The target is a phage-related transcriptional regulator from Rickettsia.

Target sequence: MSDKHIIEYQGKPAFVVLPFNEYQELINFKKRHITDEELYLEGIAKNEEYFPEELVQKILSGENPIKVYREYRGLSQEQLATKIGKTKQYISAIEKGSRTGTIDTLKKLSTVLNIDLDML

Starting nanobody, numbered sequentially along the chain: EVQLVESGGGVVQPGRSLRLSCAASGFTLSDYSMHWVRQAPGKGLEWIGWILRSGRIYYNPSLKSLVTISRDDSTNTLYLQMNSLRAEDTAIYYCARSGFSVSGNYRVYWGKGTLVTVSS

Predicted structure:
Amino acid sequence: MSDKHIIEYQGKPAFVVLPFNEYQELINFKKRHITDEELYLEGIAKNEEYFPEELVQKILSGENPIKVYREYRGLSQEQLATKIGKTKQYISAIEKGSRTGTIDTLKKLSTVLNIDLDML
Amino acid sequence: EVQLVESGGGVVQPGRSLRLSCAASGFTLSDYSMHWVRQAPGKGLEWIGWILRSGRIYYNPSLKSLVTISRDDSTNTLYLQMNSLRAEDTAIYYCARSGFSVSGNYRVYWGKGTLVTVSS
């Protein structure tokens, strides 16, 4: 049974004393229920990259990760193609799996999409 | 043949810790990106974390303080350490391998899953 003590200041509740395990449960609960947007913003503030669960689910379902990351960055096939010096048709072929990207092309894609090459 | 076999699941009491294993055969773990994913009853897939070929690890931020992913190359085994388990952590836990094949096709290979039930 937890034993909670409320400490008042000037007649109002100001502090609470609770068992450390209950404190940890509250902190873990808060962390488990923050939104994807909040996680994204927190990651930017910490200079970390986060992946919304929907994006990760698309990758795990077998969608082409170049397409998934391109859409996540808000780029059209034409915009991505221009940034790496290729045609829209070239990007479309890679995303469909009818063309295999070279190592150099994959490096350019990872740079433009701001991801680690290992993510491809 | 690529195979992923999760183990270490079972019934545990709330507040306890549990370590899951994913034994890989047919490939070298450090050559591919690996994931831990879970699915609670009646729910969709929840991504837990991602270990890249380089050994760099990305966690779902909502779970980052509760889980640790590690890899033992000598036994070709992936691990998931989970702490402070609660009833909502009840799920089937899967490991998965993602990556491009030599033919350029993107593929995801799933393990069979291991059931973790957190119950008092």

All structures and all effects on binding described here are computed predictions, not measurements.

## Variant 1: position 58

For binding to the target, replacing tyrosine 58 with tryptophan in CDR2 is predicted to be neutral. Both rings rest against the target's Phe51 and Met119. The larger one also reaches Glu49 and Tyr50, but gives up a hydrogen bond to Asp116, and the binder's Arg53 loses its salt bridge to target Asp118. Gains and losses may cancel, and the parent is kept.

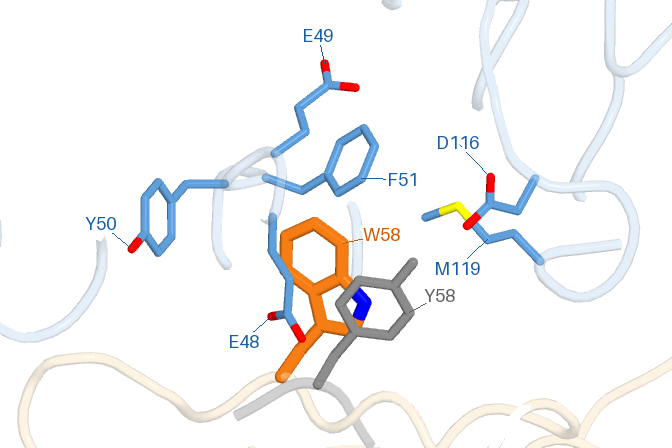
Tyrosine 58 (gray) to tryptophan (orange), with target residues including Tyr50, Phe51, Asp116 and Met119 in blue. The close-ups each come from a single predicted structure, whose polar contacts are dashed; a bond that most other predictions lack is treated as absent in the text.

## Variant 2: position 53

Arginine 53 to threonine in CDR2 is worth a look, because it hardly moves predicted binding. The salt bridge to target Asp118 gives way to hydrogen bonds with the same residue, which may compensate, and the binder shifts on the target. Arg53 stays.

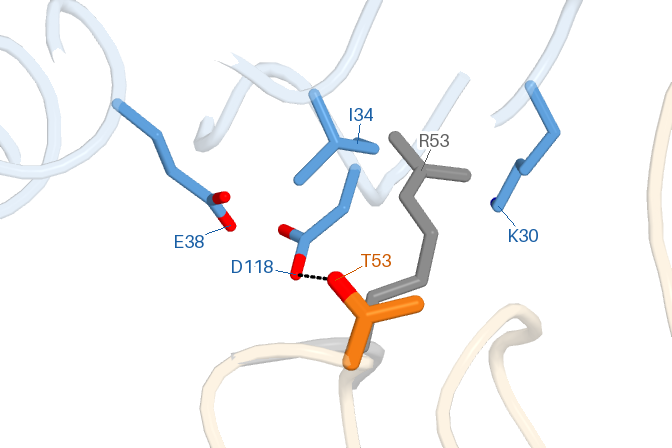
Arginine 53 to threonine, with the parent overlaid on the new pose and target Lys30, Ile34, Glu38 and Asp118 drawn.

## Variant 3: position 107

With arginine 107 changed to aspartate in CDR3, affinity is expected to increase. Neither side chain makes a lasting contact with the target, so the contacts do not explain why reversing the charge helps. This variant becomes the parent.

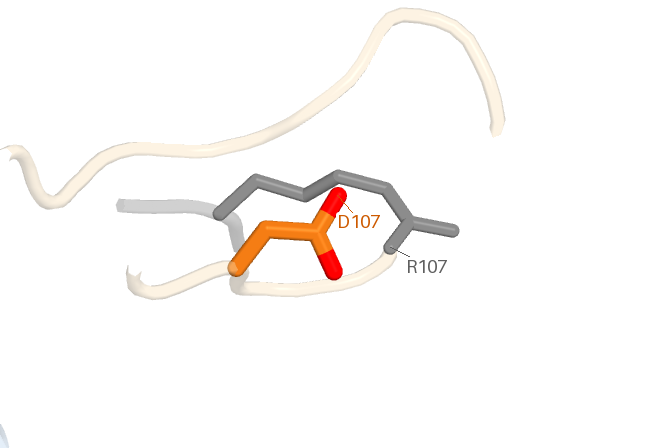
Arginine 107 to aspartate, with no target residue near enough to show.

## Variant 4: position 108

If valine 108 to threonine is introduced into CDR3, binding is predicted to weaken. Valine lies against the target's Leu60, whereas the variant cannot be placed reliably on the target. Threonine has nearly the same shape but trades a methyl for a hydroxyl, suggesting that this contact needs a nonpolar surface. Val108 stays.

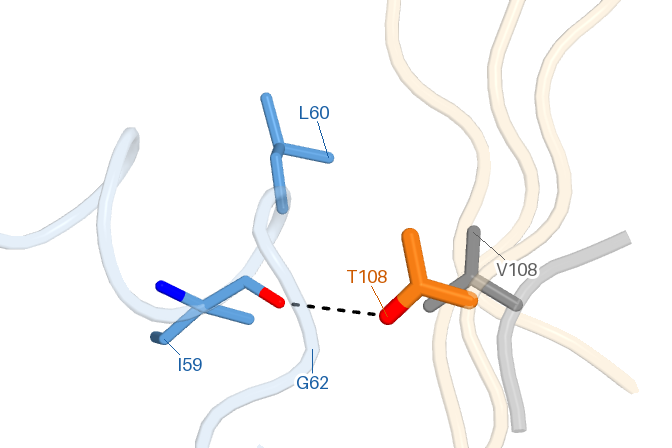
Valine 108 to threonine beside target Ile59, Leu60 and Gly62.

## Variant 5: positions 33, 103 and 106

Serine 33 to aspartate in CDR1, with serine 103 to histidine and tyrosine 106 to aspartate in CDR3, is computed to be detrimental to binding. In the parent, Ser33 grazes target Asp118, Ser103 grazes target Gly97 and Thr100, and Tyr106 covers target Ile59 and Pro65. The variant's binding mode is uncertain. Losing the ring or placing an acid near Asp118 could each be costly. The parent is kept.

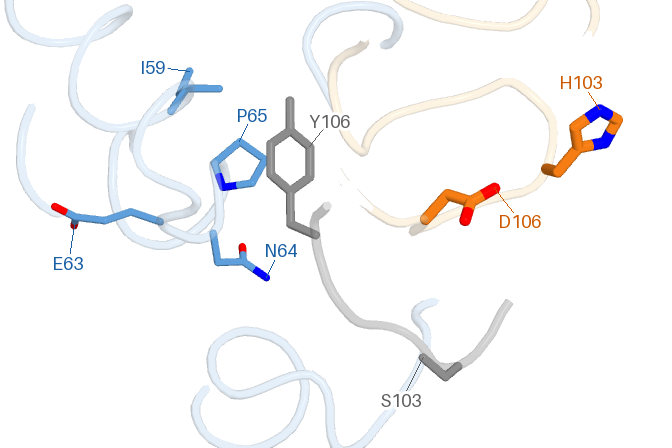
Tyrosine 106 to aspartate and serine 103 to histidine, overlaid on the parent's pose near target Ile59, Glu63, Asn64 and Pro65.

## Variant 6: positions 98, 105 and 106

The CDR3 combination of serine 98 to threonine, asparagine 105 to glutamine and tyrosine 106 to phenylalanine merits a look, because it improves predicted binding. Thr98 brushes target Ile59 and Leu60, where serine had no stable contact. The longer Gln105 turns a glancing approach to target Gly97 into close contact and a hydrogen bond to its backbone. Phe106, lacking the hydroxyl, keeps target Ile59 and Pro65 and adds Gly62. Any of these may contribute, and all three pass into the new parent.

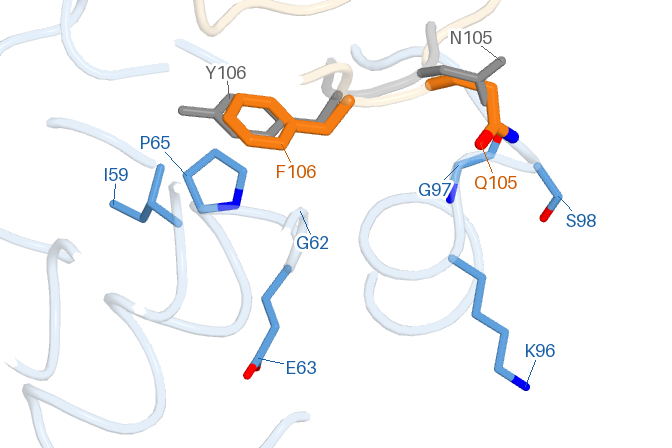
Tyrosine 106 to phenylalanine and asparagine 105 to glutamine, with target Ile59, Gly62, Pro65 and Gly97.

## Variant 7: positions 102, 105 and 108

With valine 102 to threonine, glutamine 105 to valine and valine 108 to glutamate, all in CDR3, affinity is expected to fall sharply. No dependable complex emerges. The parent's Val102 only skims target Thr100, but valine at 105 cannot make glutamine's hydrogen bond to target Gly97, and Glu108 would set a charge against target Leu60. The latter fits the apparent dislike of polarity in variant 4. The parent stands.

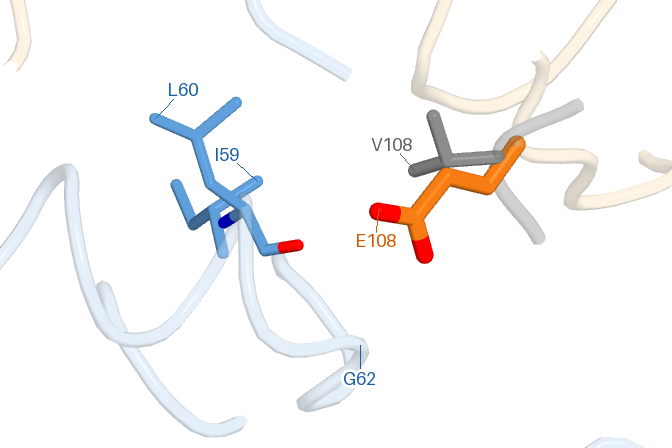
Valine 108 to glutamate beside target Ile59, Leu60 and Gly62.

## Variant 8: positions 52, 53 and 98

If leucine 52 to glycine and arginine 53 to tyrosine in CDR2 are introduced with threonine 98 to isoleucine in CDR3, modelled binding weakens greatly. The parent's Leu52 lies across target Asp116, Asp118 and Met119, while its Arg53 pairs with Asp118 and bonds to the backbone of Leu120. The variant's placement is unresolved. Removing both the leucine side chain and the charge plausibly loosens CDR2, though added bulk near target Ile59 and Leu60 may also matter. None is carried forward.

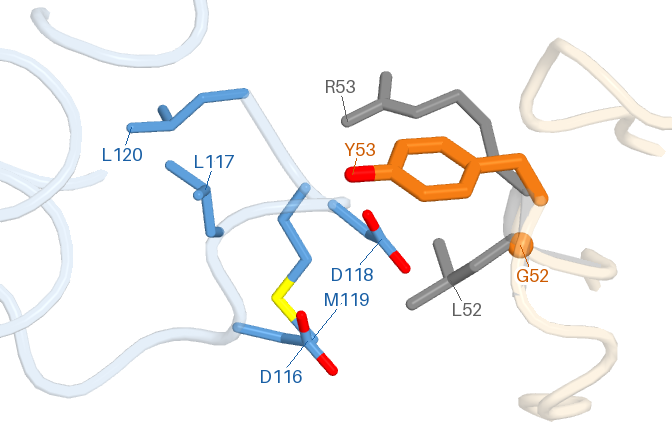
Arginine 53 to tyrosine and leucine 52 to glycine, overlaid on the parent's pose beside target Asp116 through Leu120.

## Variant 9: position 103

For predicted binding, serine 103 to glycine in CDR3 is neutral. The serine's backbone hydrogen bonds to target Thr100, whereas glycine only brushes Gly97 and Thr100. That bond seems to contribute little, and the parent is unchanged.

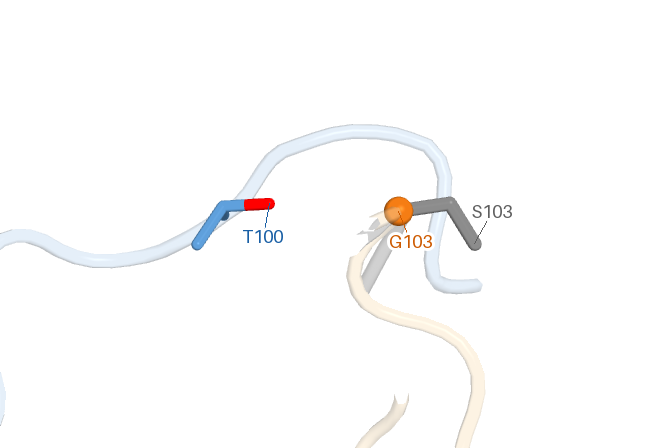
Serine 103 to glycine near target Thr100, with the parent overlaid on the new pose.

## Variant 10: positions 52, 54 and 106

Leucine 52 to glutamate and serine 54 to methionine in CDR2, with phenylalanine 106 to leucine in CDR3, deserve a look, because together they severely impair predicted binding. With no trustworthy structure for the variant, the reasons must be inferred from the parent. Glu52 would face the like charges of target Asp116 and Asp118, Met54 lacks the hydroxyl that bonds to Asp118, and Leu106 offers no flat ring to target Ile59, Gly62 and Pro65. The parent is kept.

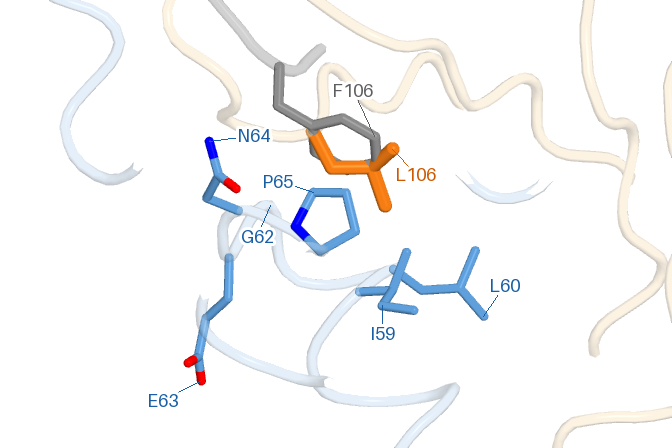
Phenylalanine 106 to leucine, overlaid on the parent's pose near target Ile59, Gly62 and Pro65.

## Variant 11: positions 50, 54 and 103

With tryptophan 50 to isoleucine and serine 54 to arginine in CDR2, plus serine 103 to glycine in CDR3, affinity is expected to rise greatly. Trp50 lay on target Met119; the smaller Ile50 meets target Phe51 instead, as the binder's framework Trp47 now does too. Arg54 exchanges serine's hydrogen bonds for a salt bridge to target Asp118, and the binder's Phe106 extends to target Glu63 and Asn64. Gly103 again gives up the bond to target Thr100.

Because the glycine alone is neutral, the gain probably involves the CDR2 pair, through better nonpolar fit, charge pairing or both. This variant becomes the parent.

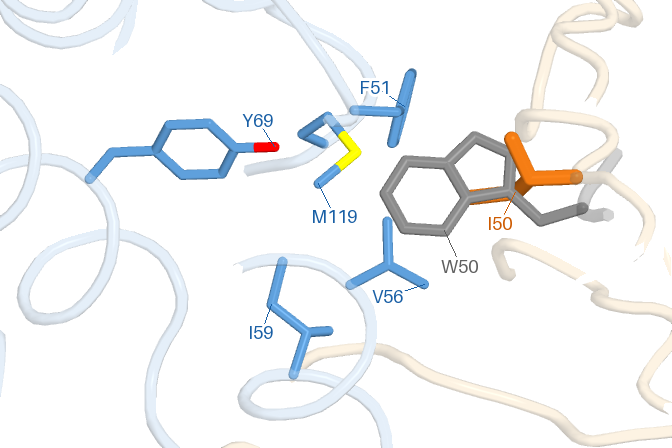
Tryptophan 50 to isoleucine among target Phe51, Val56, Ile59, Tyr69 and Met119.

## Variant 12: positions 35, 53 and 54

If histidine 35 to aspartate in CDR1 is introduced with arginine 53 to tyrosine and arginine 54 to leucine in CDR2, binding is predicted to weaken greatly. Tyr53 and Leu54 still touch target Asp118, but the salt bridges vanish, as do Arg53's hydrogen bonds to the target backbone. Asp35 keeps histidine's contact with target Leu60, now presenting a carboxylate to a hydrocarbon. Contact alone seems insufficient when the chemistry is mismatched. The parent stands.

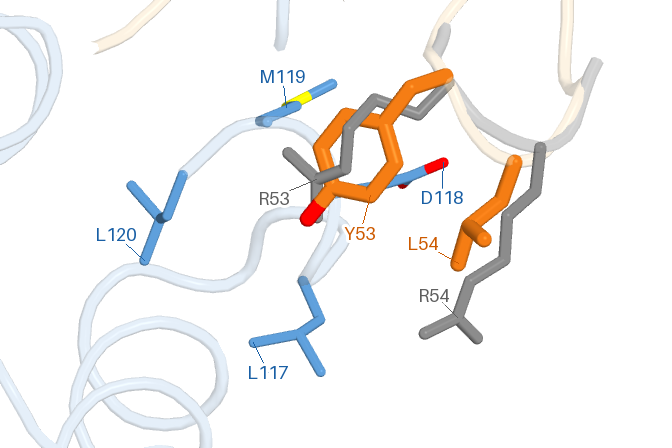
Arginine 53 to tyrosine and arginine 54 to leucine beside target Leu117, Asp118, Met119 and Leu120.

## Variant 13: positions 59, 100 and 103

Tyrosine 59 to aspartate in CDR2, with phenylalanine 100 to histidine and glycine 103 to aspartate in CDR3, is detrimental to modelled binding. Position 59 loses its backbone hydrogen bond to target Asn47. His100 bonds to the backbone of target Leu120, but gives up phenylalanine's packing against Asn64, Pro65 and Leu120. Asp103 merely grazes target Gly97. The new polar contact apparently fails to repay the losses, and the parent is kept.

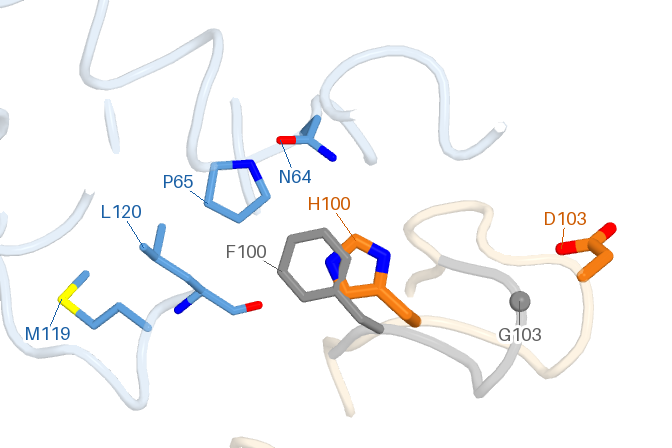
Phenylalanine 100 to histidine and glycine 103 to aspartate, with target Asn64, Pro65, Met119 and Leu120.

## Variant 14: positions 53, 105 and 106

Arginine 53 to isoleucine in CDR2, with glutamine 105 to leucine and phenylalanine 106 to isoleucine in CDR3, is worth examining, because it strongly impairs predicted binding. The variant finds no well-defined position. In this parent Gln105 only skims target Lys96 and Gly97, so the likelier costs are Arg53's bonds to target Asp118 and Leu120, and the ring spanning target Ile59 and Gly62 through Pro65. None is adopted.

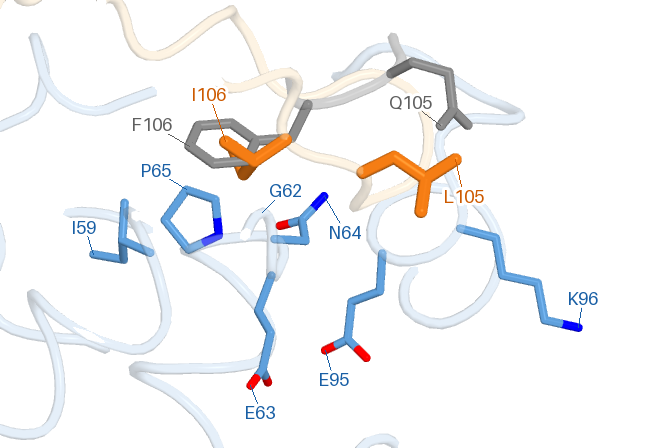
Phenylalanine 106 to isoleucine and glutamine 105 to leucine, overlaid on the parent's pose near target Ile59, Gly62, Pro65 and Lys96.

## Variant 15: positions 50, 54 and 100

With isoleucine 50 to tryptophan, arginine 54 to serine and phenylalanine 100 to tyrosine, affinity is expected to drop steeply. The first two restore the starting CDR2: binder positions 47 and 50 leave target Phe51, and position 54 loses its salt bridge to target Asp118. In CDR3, Tyr100 keeps target Leu120 but loses Asn64 and Pro65. Undoing the CDR2 pair could account for the drop, so the cost of the added hydroxyl is unclear. The parent remains.

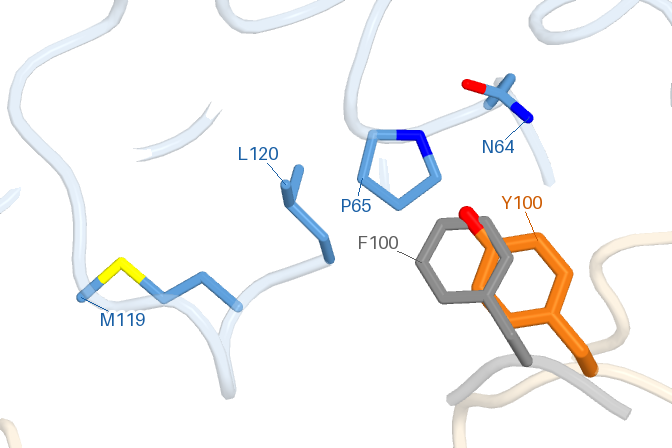
Phenylalanine 100 to tyrosine beside target Asn64, Pro65, Met119 and Leu120.

## Variant 16: positions 52, 103 and 106

If leucine 52 to phenylalanine in CDR2 is introduced with glycine 103 to arginine and phenylalanine 106 to leucine in CDR3, computed binding becomes much weaker. The new contacts cannot be assigned with confidence. Phe52 may crowd target Asp116, Asp118 and Met119, Arg103 adds bulk near target Gly97 and Thr100, and Leu106 again removes the ring from target Ile59 and Pro65. The parent is kept.

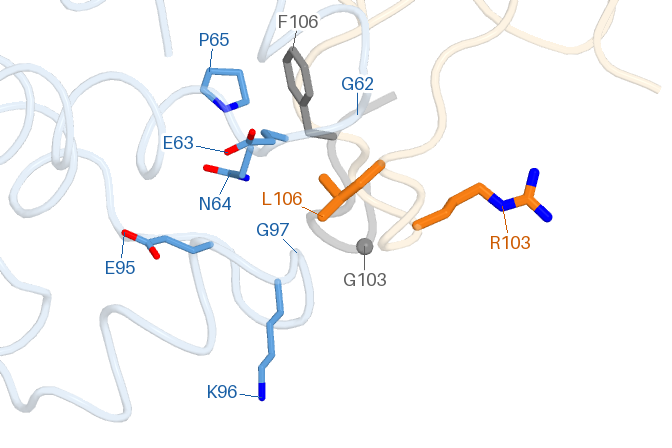
Phenylalanine 106 to leucine and glycine 103 to arginine, with target Gly62 through Pro65 and Glu95 through Gly97.

## The resulting design

The best design is variant 11, with a confidently modelled interface and far better predicted binding than the start. It carries the new residues Ile50, Arg54, Thr98, Gly103, Gln105, Phe106 and Asp107.

Final sequence: EVQLVESGGGVVQPGRSLRLSCAASGFTLSDYSMHWVRQAPGKGLEWIGIILRRGRIYYNPSLKSLVTISRDDSTNTLYLQMNSLRAEDTAIYYCARTGFSVGGQFDVYWGKGTLVTVSS

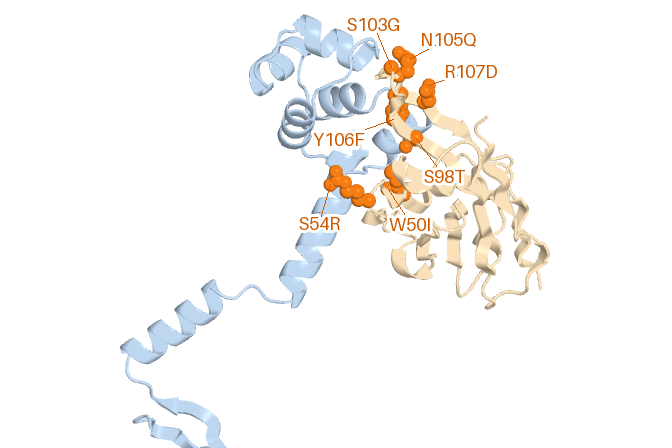
The final complex, with the target pale blue, the binder pale orange and side chains that differ from the start as orange spheres.

The predictions favor a positively charged CDR2 facing the target's acids, with Arg53 and Arg54 on target Asp118, Arg56 on target Asp116, and Leu52 lying against both. Threonine is tolerated at 53 in the starting design. Nearby, they favor Ile50, tested only alongside Arg54, which joins the binder's Trp47 and Tyr58 around target Phe51.

In CDR3 they favor phenylalanines at 100 and 106 around target Pro65, and a nonpolar Val108 that shares target Leu60 with the binder's His35 and Trp110. Aspartate is preferred to arginine at 107, for no evident structural reason.

The clearest thing to avoid is a polar side chain at 108. On the evidence of combined replacements only, the predictions also disfavor acids facing the target's aspartates, removing both arginines at 53 and 54, reshaping Leu52, more polar rings at 100, and losing the aromatic ring at 106.